# Reading a minibinder interface, one step at a time

The starting design is a 66-residue minibinder set against a putative pterin-4-alpha-carbinolamine dehydratase from an Actinomycetes bacterium. All structures here are models, so every effect on binding is a prediction and not a measurement.

Target sequence: MRPQLLTAIELPSQLALIPQWDSNGISISRNFHASSFPAVISWVVSIATESERVDHHPDLDIRWTTLHVILSSHDLGGLTQRDIDLAITIDLICR

Starting design: SKKKFFYLFFFKFFYEEIEKNGEKVFEFRWFGKKSSGAIRIYSEEQVEEFIKAFEEAEKKLEELLQ

Structure prediction before any mutation:
Amino acid sequence: MRPQLLTAIELPSQLALIPQWDSNGISISRNFHASSFPAVISWVVSIATESERVDHHPDLDIRWTTLHVILSSHDLGGLTQRDIDLAITIDLICR
Amino acid sequence: SKKKFFYLFFFKFFYEEIEKNGEKVFEFRWFGKKSSGAIRIYSEEQVEEFIKAFEEAEKKLEELLQ
Repeated sequence: MRPQLLTAIELPSQLALIPQWDSNGISISRNFHASSFPAVISWVVSIATESERVDHHPDLDIRWTTLHVILSSHDLGGLTQRDIDLAITIDLICR
Repeated sequence: SKKKFFYLFFFKFFYEEIEKNGEKVFEFRWFGKKSSGAIRIYSEEQVEEFIKAFEEAEKKLEELLQ
């Protein structure tokens, strides 16, 4: 199945599935706050495993115990279903 | 900027030290077949801890898979 940009009509309902993520329409992002740095690393390992499985890779900024996750479909210059699906999974990993 | 490959058991990272918004950034870029991303760390101490923890997690996963 070939990824396609989510249209302006499709995007609101998809973003409603991930209400804690910020969107500028081109990328989505969220901060996750862990109890410790080892907890951040455990999250990152889990995210990396899923990213390799689905061949979709976020940007991850690690600052102390805060993990900032950024998702976009860079090839297409915007958001696709892959961004939304991975964000849902990352919410579950970093709950 | 200098670039080099950095290998953790399951992952090949392209490592680079860059400056972003006045901060020194330790960047590990990773590549799949049609996707790529970056892991960015903002202190040398945490880079060392990241590498250790990530290597330990990969070794533990390999032991489980045998």

The binder's fourth strand pairs with the target strand spanning D59 to R63. Its helix lies against target helix residues F37, I41 and V45, while binder residues 33 to 35 meet the target loop at D55 to H57. Each step modifies the working design, meaning the best so far, and is judged against it.

## The paired strand and its flanks

The first step is E23R/S35N/Y42M. Binder E23 forms a salt bridge with target R63, S35 nestles against the target loop and hydrogen-bonds to H57, and Y42 lies across target D61 and R63, hydrogen-bonding to D61. The result is expected to be a much weaker binder. R23 puts positive charge beside R63, N35 keeps H57 but leaves D55, and M42 gives up the D61 hydrogen bond. Any of these could contribute.

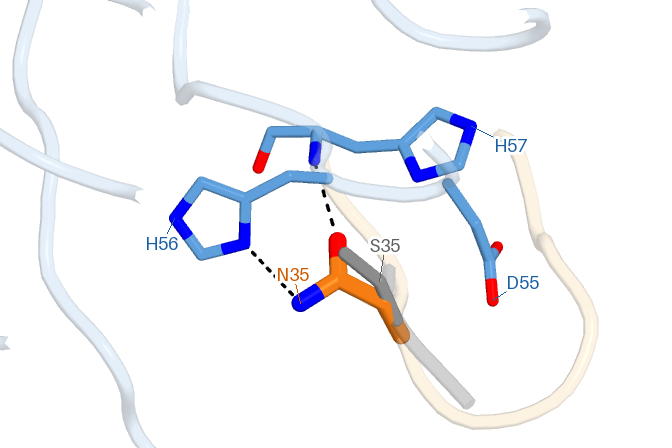
S35N beside target D55, H56 and H57, with the old side chain gray, the new one orange and target residues blue. Throughout, dashed lines are the polar contacts of just the one model drawn; some don't hold up in repeat predictions, and the text doesn't count them.

Next, G37Y replaces a glycine that only brushes target H57, P58 and D59. A weaker binder is expected. The tyrosine hydrogen-bonds to target E52 and H57, but binder K34 and S35 lose their hold on D55. The ring may displace a more useful arrangement at the loop.

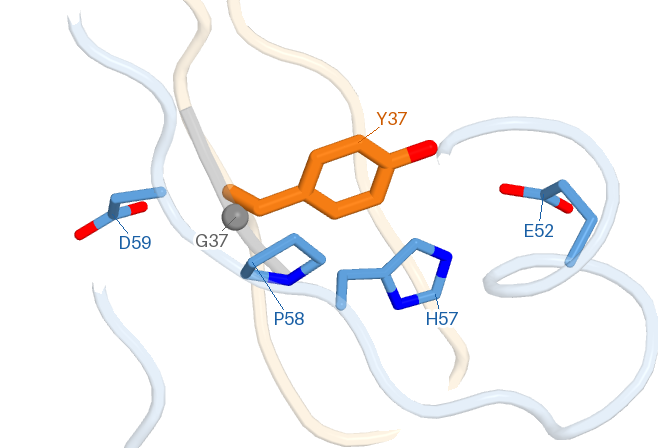
G37Y with target E52, H57, P58 and D59.

E23T changes the glutamate paired with target R63. Predicted binding stays about the same. T23 makes no lasting contact, so the salt bridge appears dispensable.

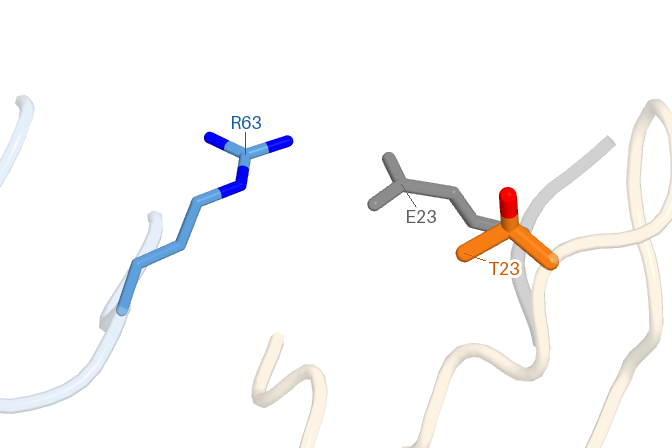
E23T and target R63.

Y42F removes the hydroxyl from the tyrosine that hydrogen-bonds to target D61. This is expected to be a weaker binder. F42 still covers D61 and R63 and adds a backbone hydrogen bond to I62, but a wholly nonpolar ring probably suits those charged neighbours less well.

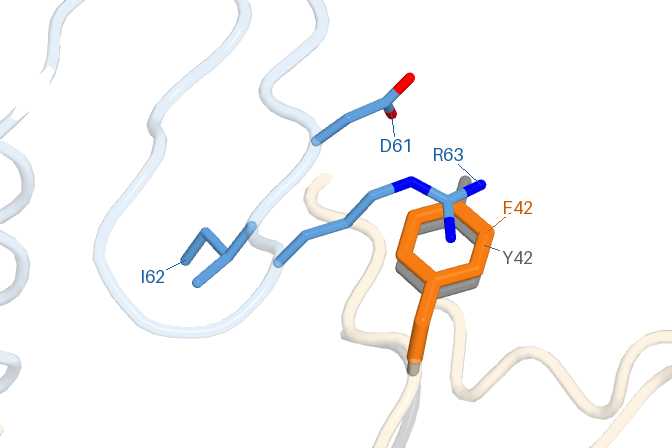
Y42F near target D61, I62 and R63.

## The face against the target helix

The working design is still the original when A53V enlarges an alanine resting on target I41. Expected strength hardly moves. V53 also reaches target P38, and binder F54 picks up I41, with no evident benefit.

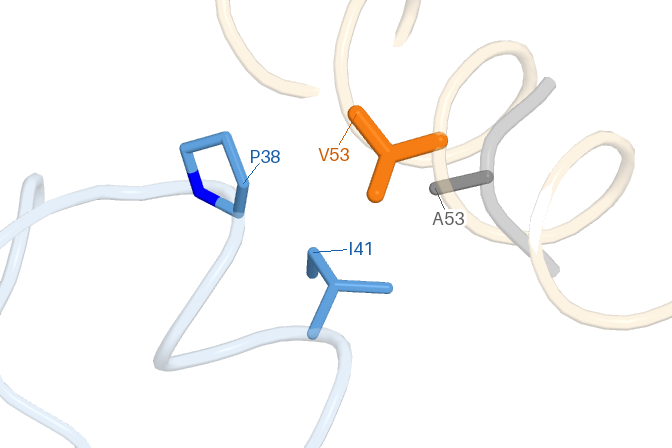
A53V beside target P38 and I41.

In F11W/Q46K/A57I, the outgoing F11 touches target A48 and E52, Q46 touches F37 and W64 and hydrogen-bonds to the W64 backbone, and A57 touches V45. The variant is expected to bind about as well. W11 adds target T49, K46 retains only F37, and I57 merely grazes V45. Gains and losses may cancel, or each may matter little.

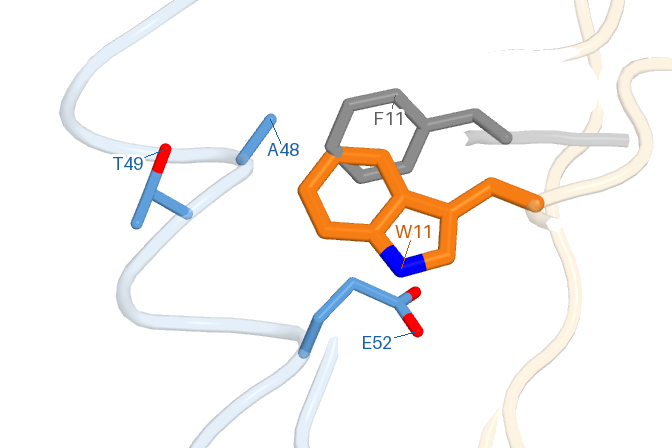
F11W against target A48, T49 and E52.

F54V shrinks a side chain lying on target V45. The prediction is essentially unchanged. V54 falls away from the target, as does binder A57, but binder F9 now meets V45 and perhaps compensates.

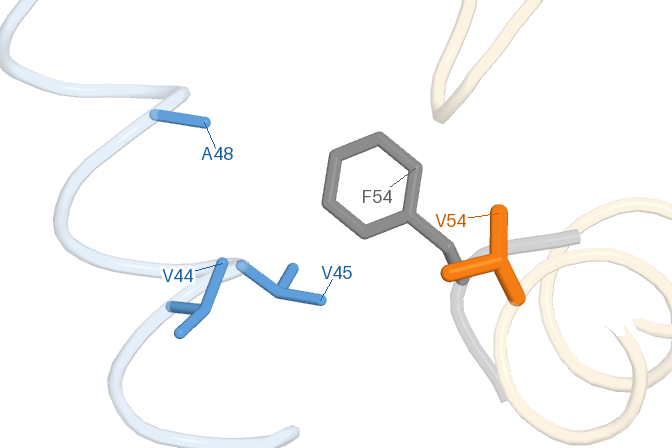
F54V with target V44, V45 and A48.

F50V makes the same swap at the phenylalanine against target I41. Here the expectation is a weaker binder. V50 touches target F37 and I41, while binder A57 loses V45. A short, branched side chain probably fills this hydrophobic space less well than a ring.

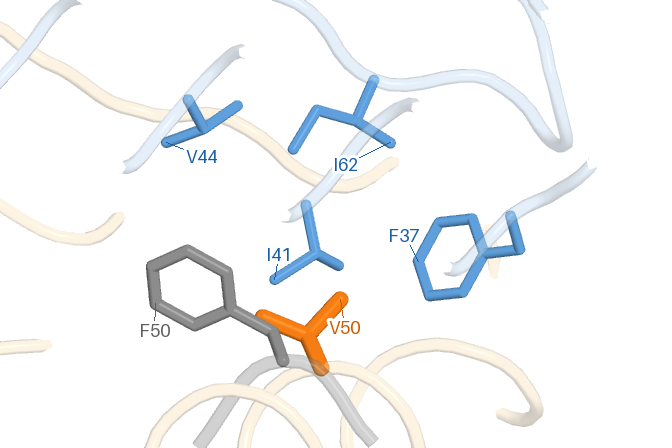
F50V among target F37, I41, V44 and I62.

## Strands 3 and 4 and their surroundings

A38I alters a strand residue whose backbone hydrogen-bonds to target D59 and L60. It is expected to be a stronger binder and becomes the working design. Both bonds persist, and the differences lie elsewhere: binder W30 gains target S51 and a hydrogen bond to the P58 backbone, F50 moves from I41 to V44, and R40 loses its salt bridge to D59. Isoleucine favors strand geometry, so it may steady the pairing edge.

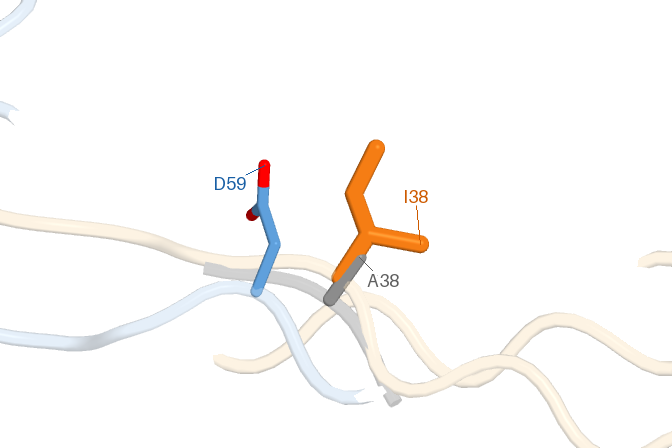
A38I beside target D59.

With I38 in place comes W30K/K33H/A53W. W30 spreads over target A48, S51, H57, P58 and L60, K33 has a backbone hydrogen bond to D55, and A53 only skims I41 and V45. A far weaker binder is expected. The pose shifts: K30 forms a salt bridge with target E52 and W53 meets P38 and I41, but binder residues 33 to 35 all let go of D55. Losing hydrophobic cover at position 30 is a plausible cause, though the mutations cannot be separated.

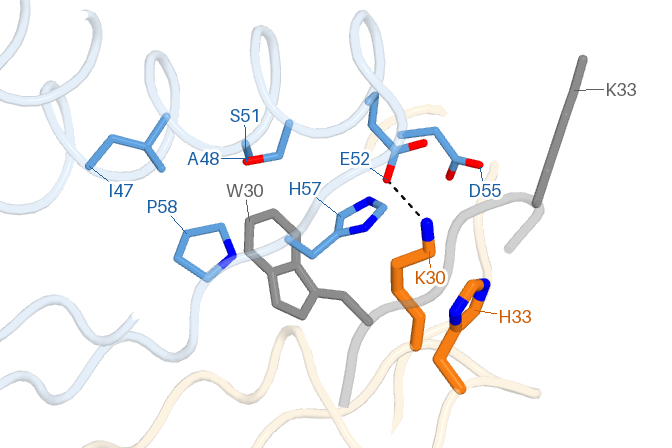
W30K and K33H, with target residues including A48, E52, D55 and H57.

S35K/I39E/A53V changes the serine hydrogen-bonded to target H57, the isoleucine against L60, and that same lightly touching alanine. This combination is expected to be a much weaker binder, and the model cannot place it reliably. Since A53V alone was tolerated earlier, suspicion falls on the new charges, one replacing a compact polar group and the other a hydrophobic contact.

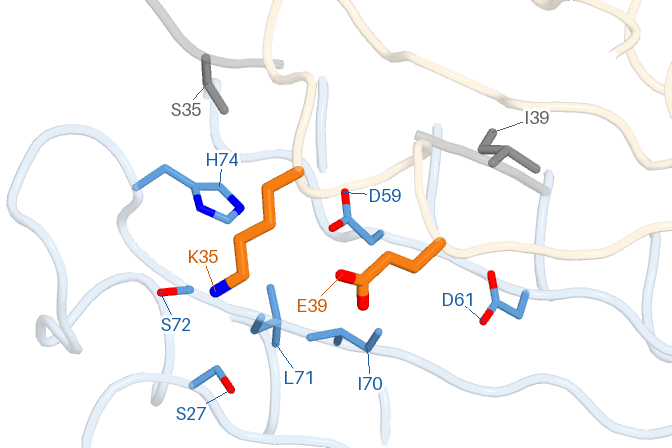
S35K and I39E overlaid on the working design's pose, with target residues including D59, D61, L71 and H74.

For E23K/Y42H/E49I, the existing contacts are E23's salt bridge to target R63, Y42 lying over D61 and R63, now without its hydrogen bond, and E49 against F37. No real change in binding is expected. K23 makes no persistent contact, I49 keeps F37, and H42 hydrogen-bonds to D61, while binder R40 loses its salt bridge there. This fits the idea that position 42 accepts a ring with a polar group.

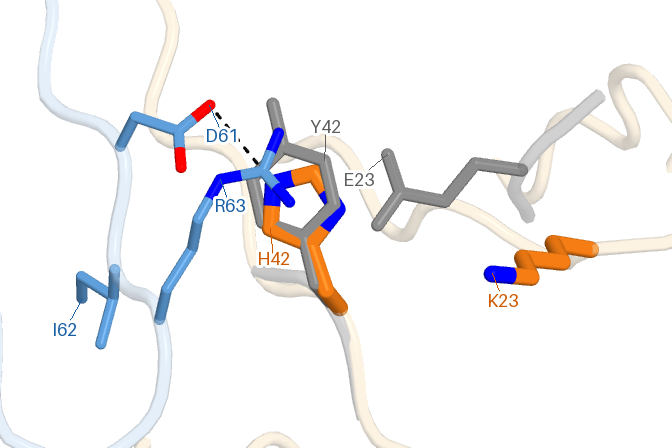
Y42H and E23K near target D61, I62 and R63.

W30L replaces the tryptophan that spans target A48 to L60 and hydrogen-bonds to the P58 backbone. The change is expected to give a stronger binder, so it joins I38 in the working design. L30 touches target A48, E52 and H57, and binder I39 gains I62. A smaller hydrophobic side chain may let the paired strands settle together better, even without that hydrogen bond.

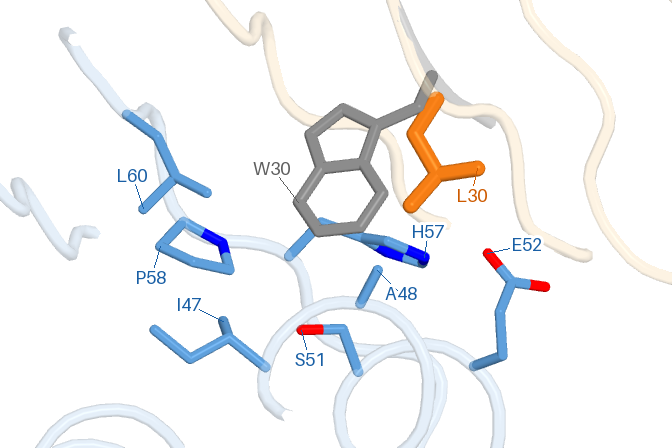
W30L with target residues including A48, E52, H57 and L60.

## The helix contact and the region around target D55

F50L revisits the phenylalanine, which in this working design again rests on target I41. It is expected to be a weaker binder. L50 reaches target I41 and V44, but binder I39 loses I62. Together with the valine result, this suggests that the site prefers the ring's size or shape.

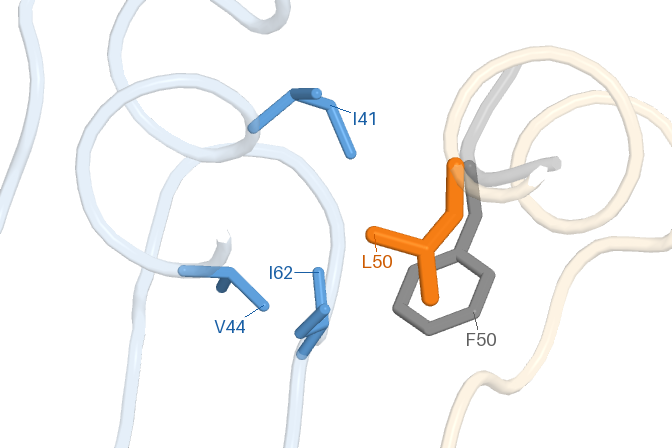
F50L among target I41, V44 and I62.

S36P changes a strand serine in only glancing contact with target H57. The expected result is a much weaker binder. Proline is just as peripheral, yet binder L30 loses target A48 and E52, and K33 trades its D55 backbone bond for a salt bridge to E52. Proline's constrained backbone and missing amide hydrogen probably distort this end of the strand.

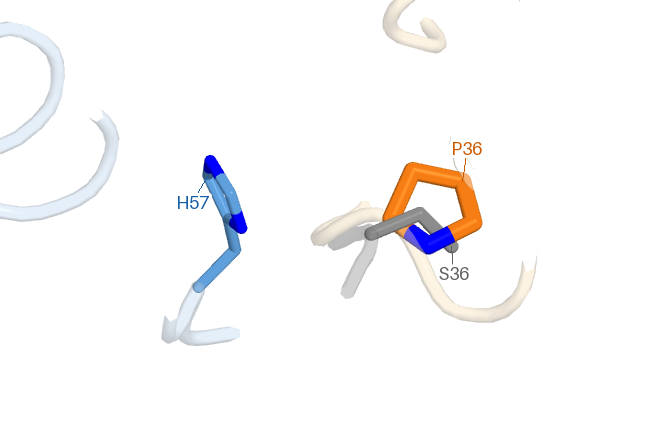
S36P beside target H57.

E19I/K34N/E58D changes two glutamates that make no consistent target contact and a lysine whose backbone hydrogen-bonds to target D55. The variant is expected to be a stronger binder, and all three mutations are carried forward. N34 keeps the backbone bond, while I19 and D58 stay clear of the target. The contacts do not explain the gain, and no single mutation can claim it.

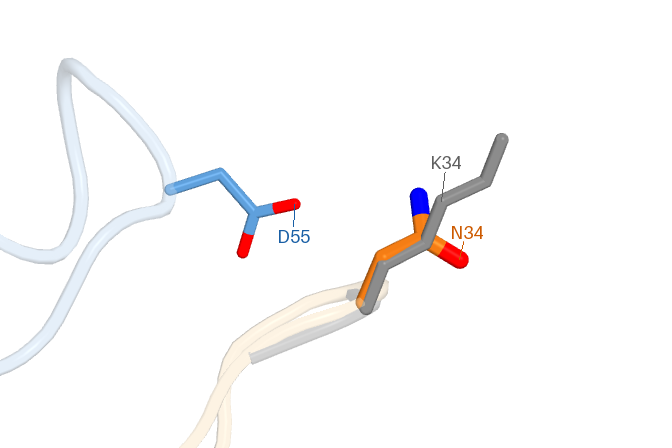
K34N beside target D55.

F31Y adds a hydroxyl to a ring at the fringe of target E52 and H57. Binding is expected to stay level. Y31 remains just as marginal, and the working design keeps phenylalanine.

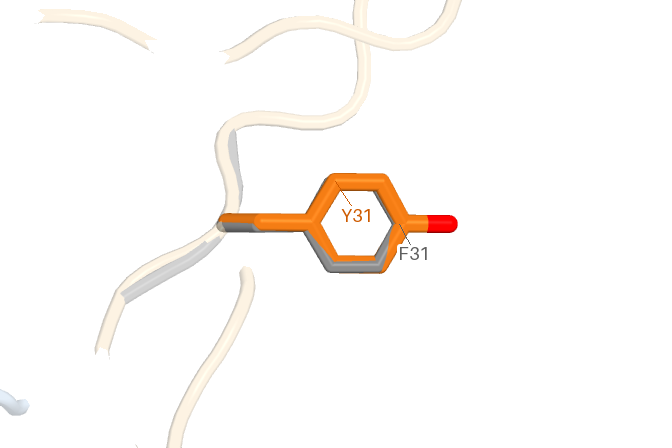
F31Y, with no target residue near enough to be drawn.

## What this target wants

The best design overall carries E19I/W30L/K34N/A38I/E58D. It is expected to be a much stronger binder than the start, and its interface is modelled with confidence.

Final design: SKKKFFYLFFFKFFYEEIIKNGEKVFEFRLFGKNSSGIIRIYSEEQVEEFIKAFEEADKKLEELLQ

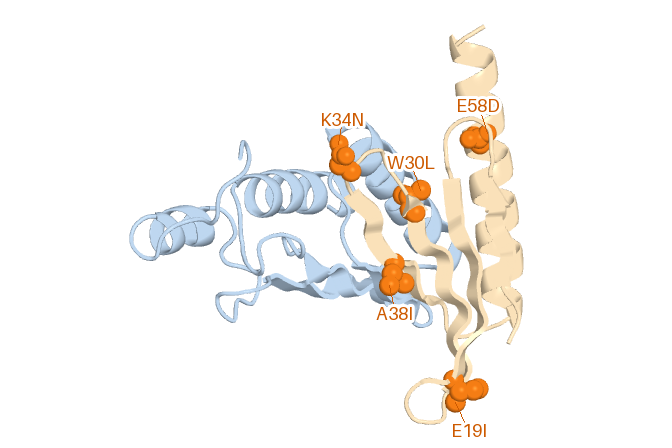
The final complex, with the target pale blue, the binder pale orange and the side chains that differ from the start as orange spheres.

The predictions favor a binder strand that pairs backbone to backbone with target D59, L60 and I62, through binder positions 38 and 40. Isoleucine is preferred over alanine at 38, and hydrophobic I39 and I41 cover target L60 and I62. At the target's D55 to H57 loop, the favored arrangement has backbone hydrogen bonds from binder 33 and 34, a small polar residue at 35 and glycine at 37.

Along the target helix, the models favor hydrophobic cover of the right size: leucine at binder 30, near target A48, and phenylalanine at 50, against I41. Position 42 appears to suit a ring with a polar group beside target D61 and R63. Binder positions 23, 31, 53 and 54 each tolerate the single mutation tried there.

The changes to avoid are proline at 36, tyrosine at 37, smaller aliphatic residues at 50 and phenylalanine at 42. New charges at 30, 35 and 39 are also suspect, though they were tried only in combinations. Extra contacts alone do not assure stronger predicted binding, especially when they cost the binder its hold on target D55.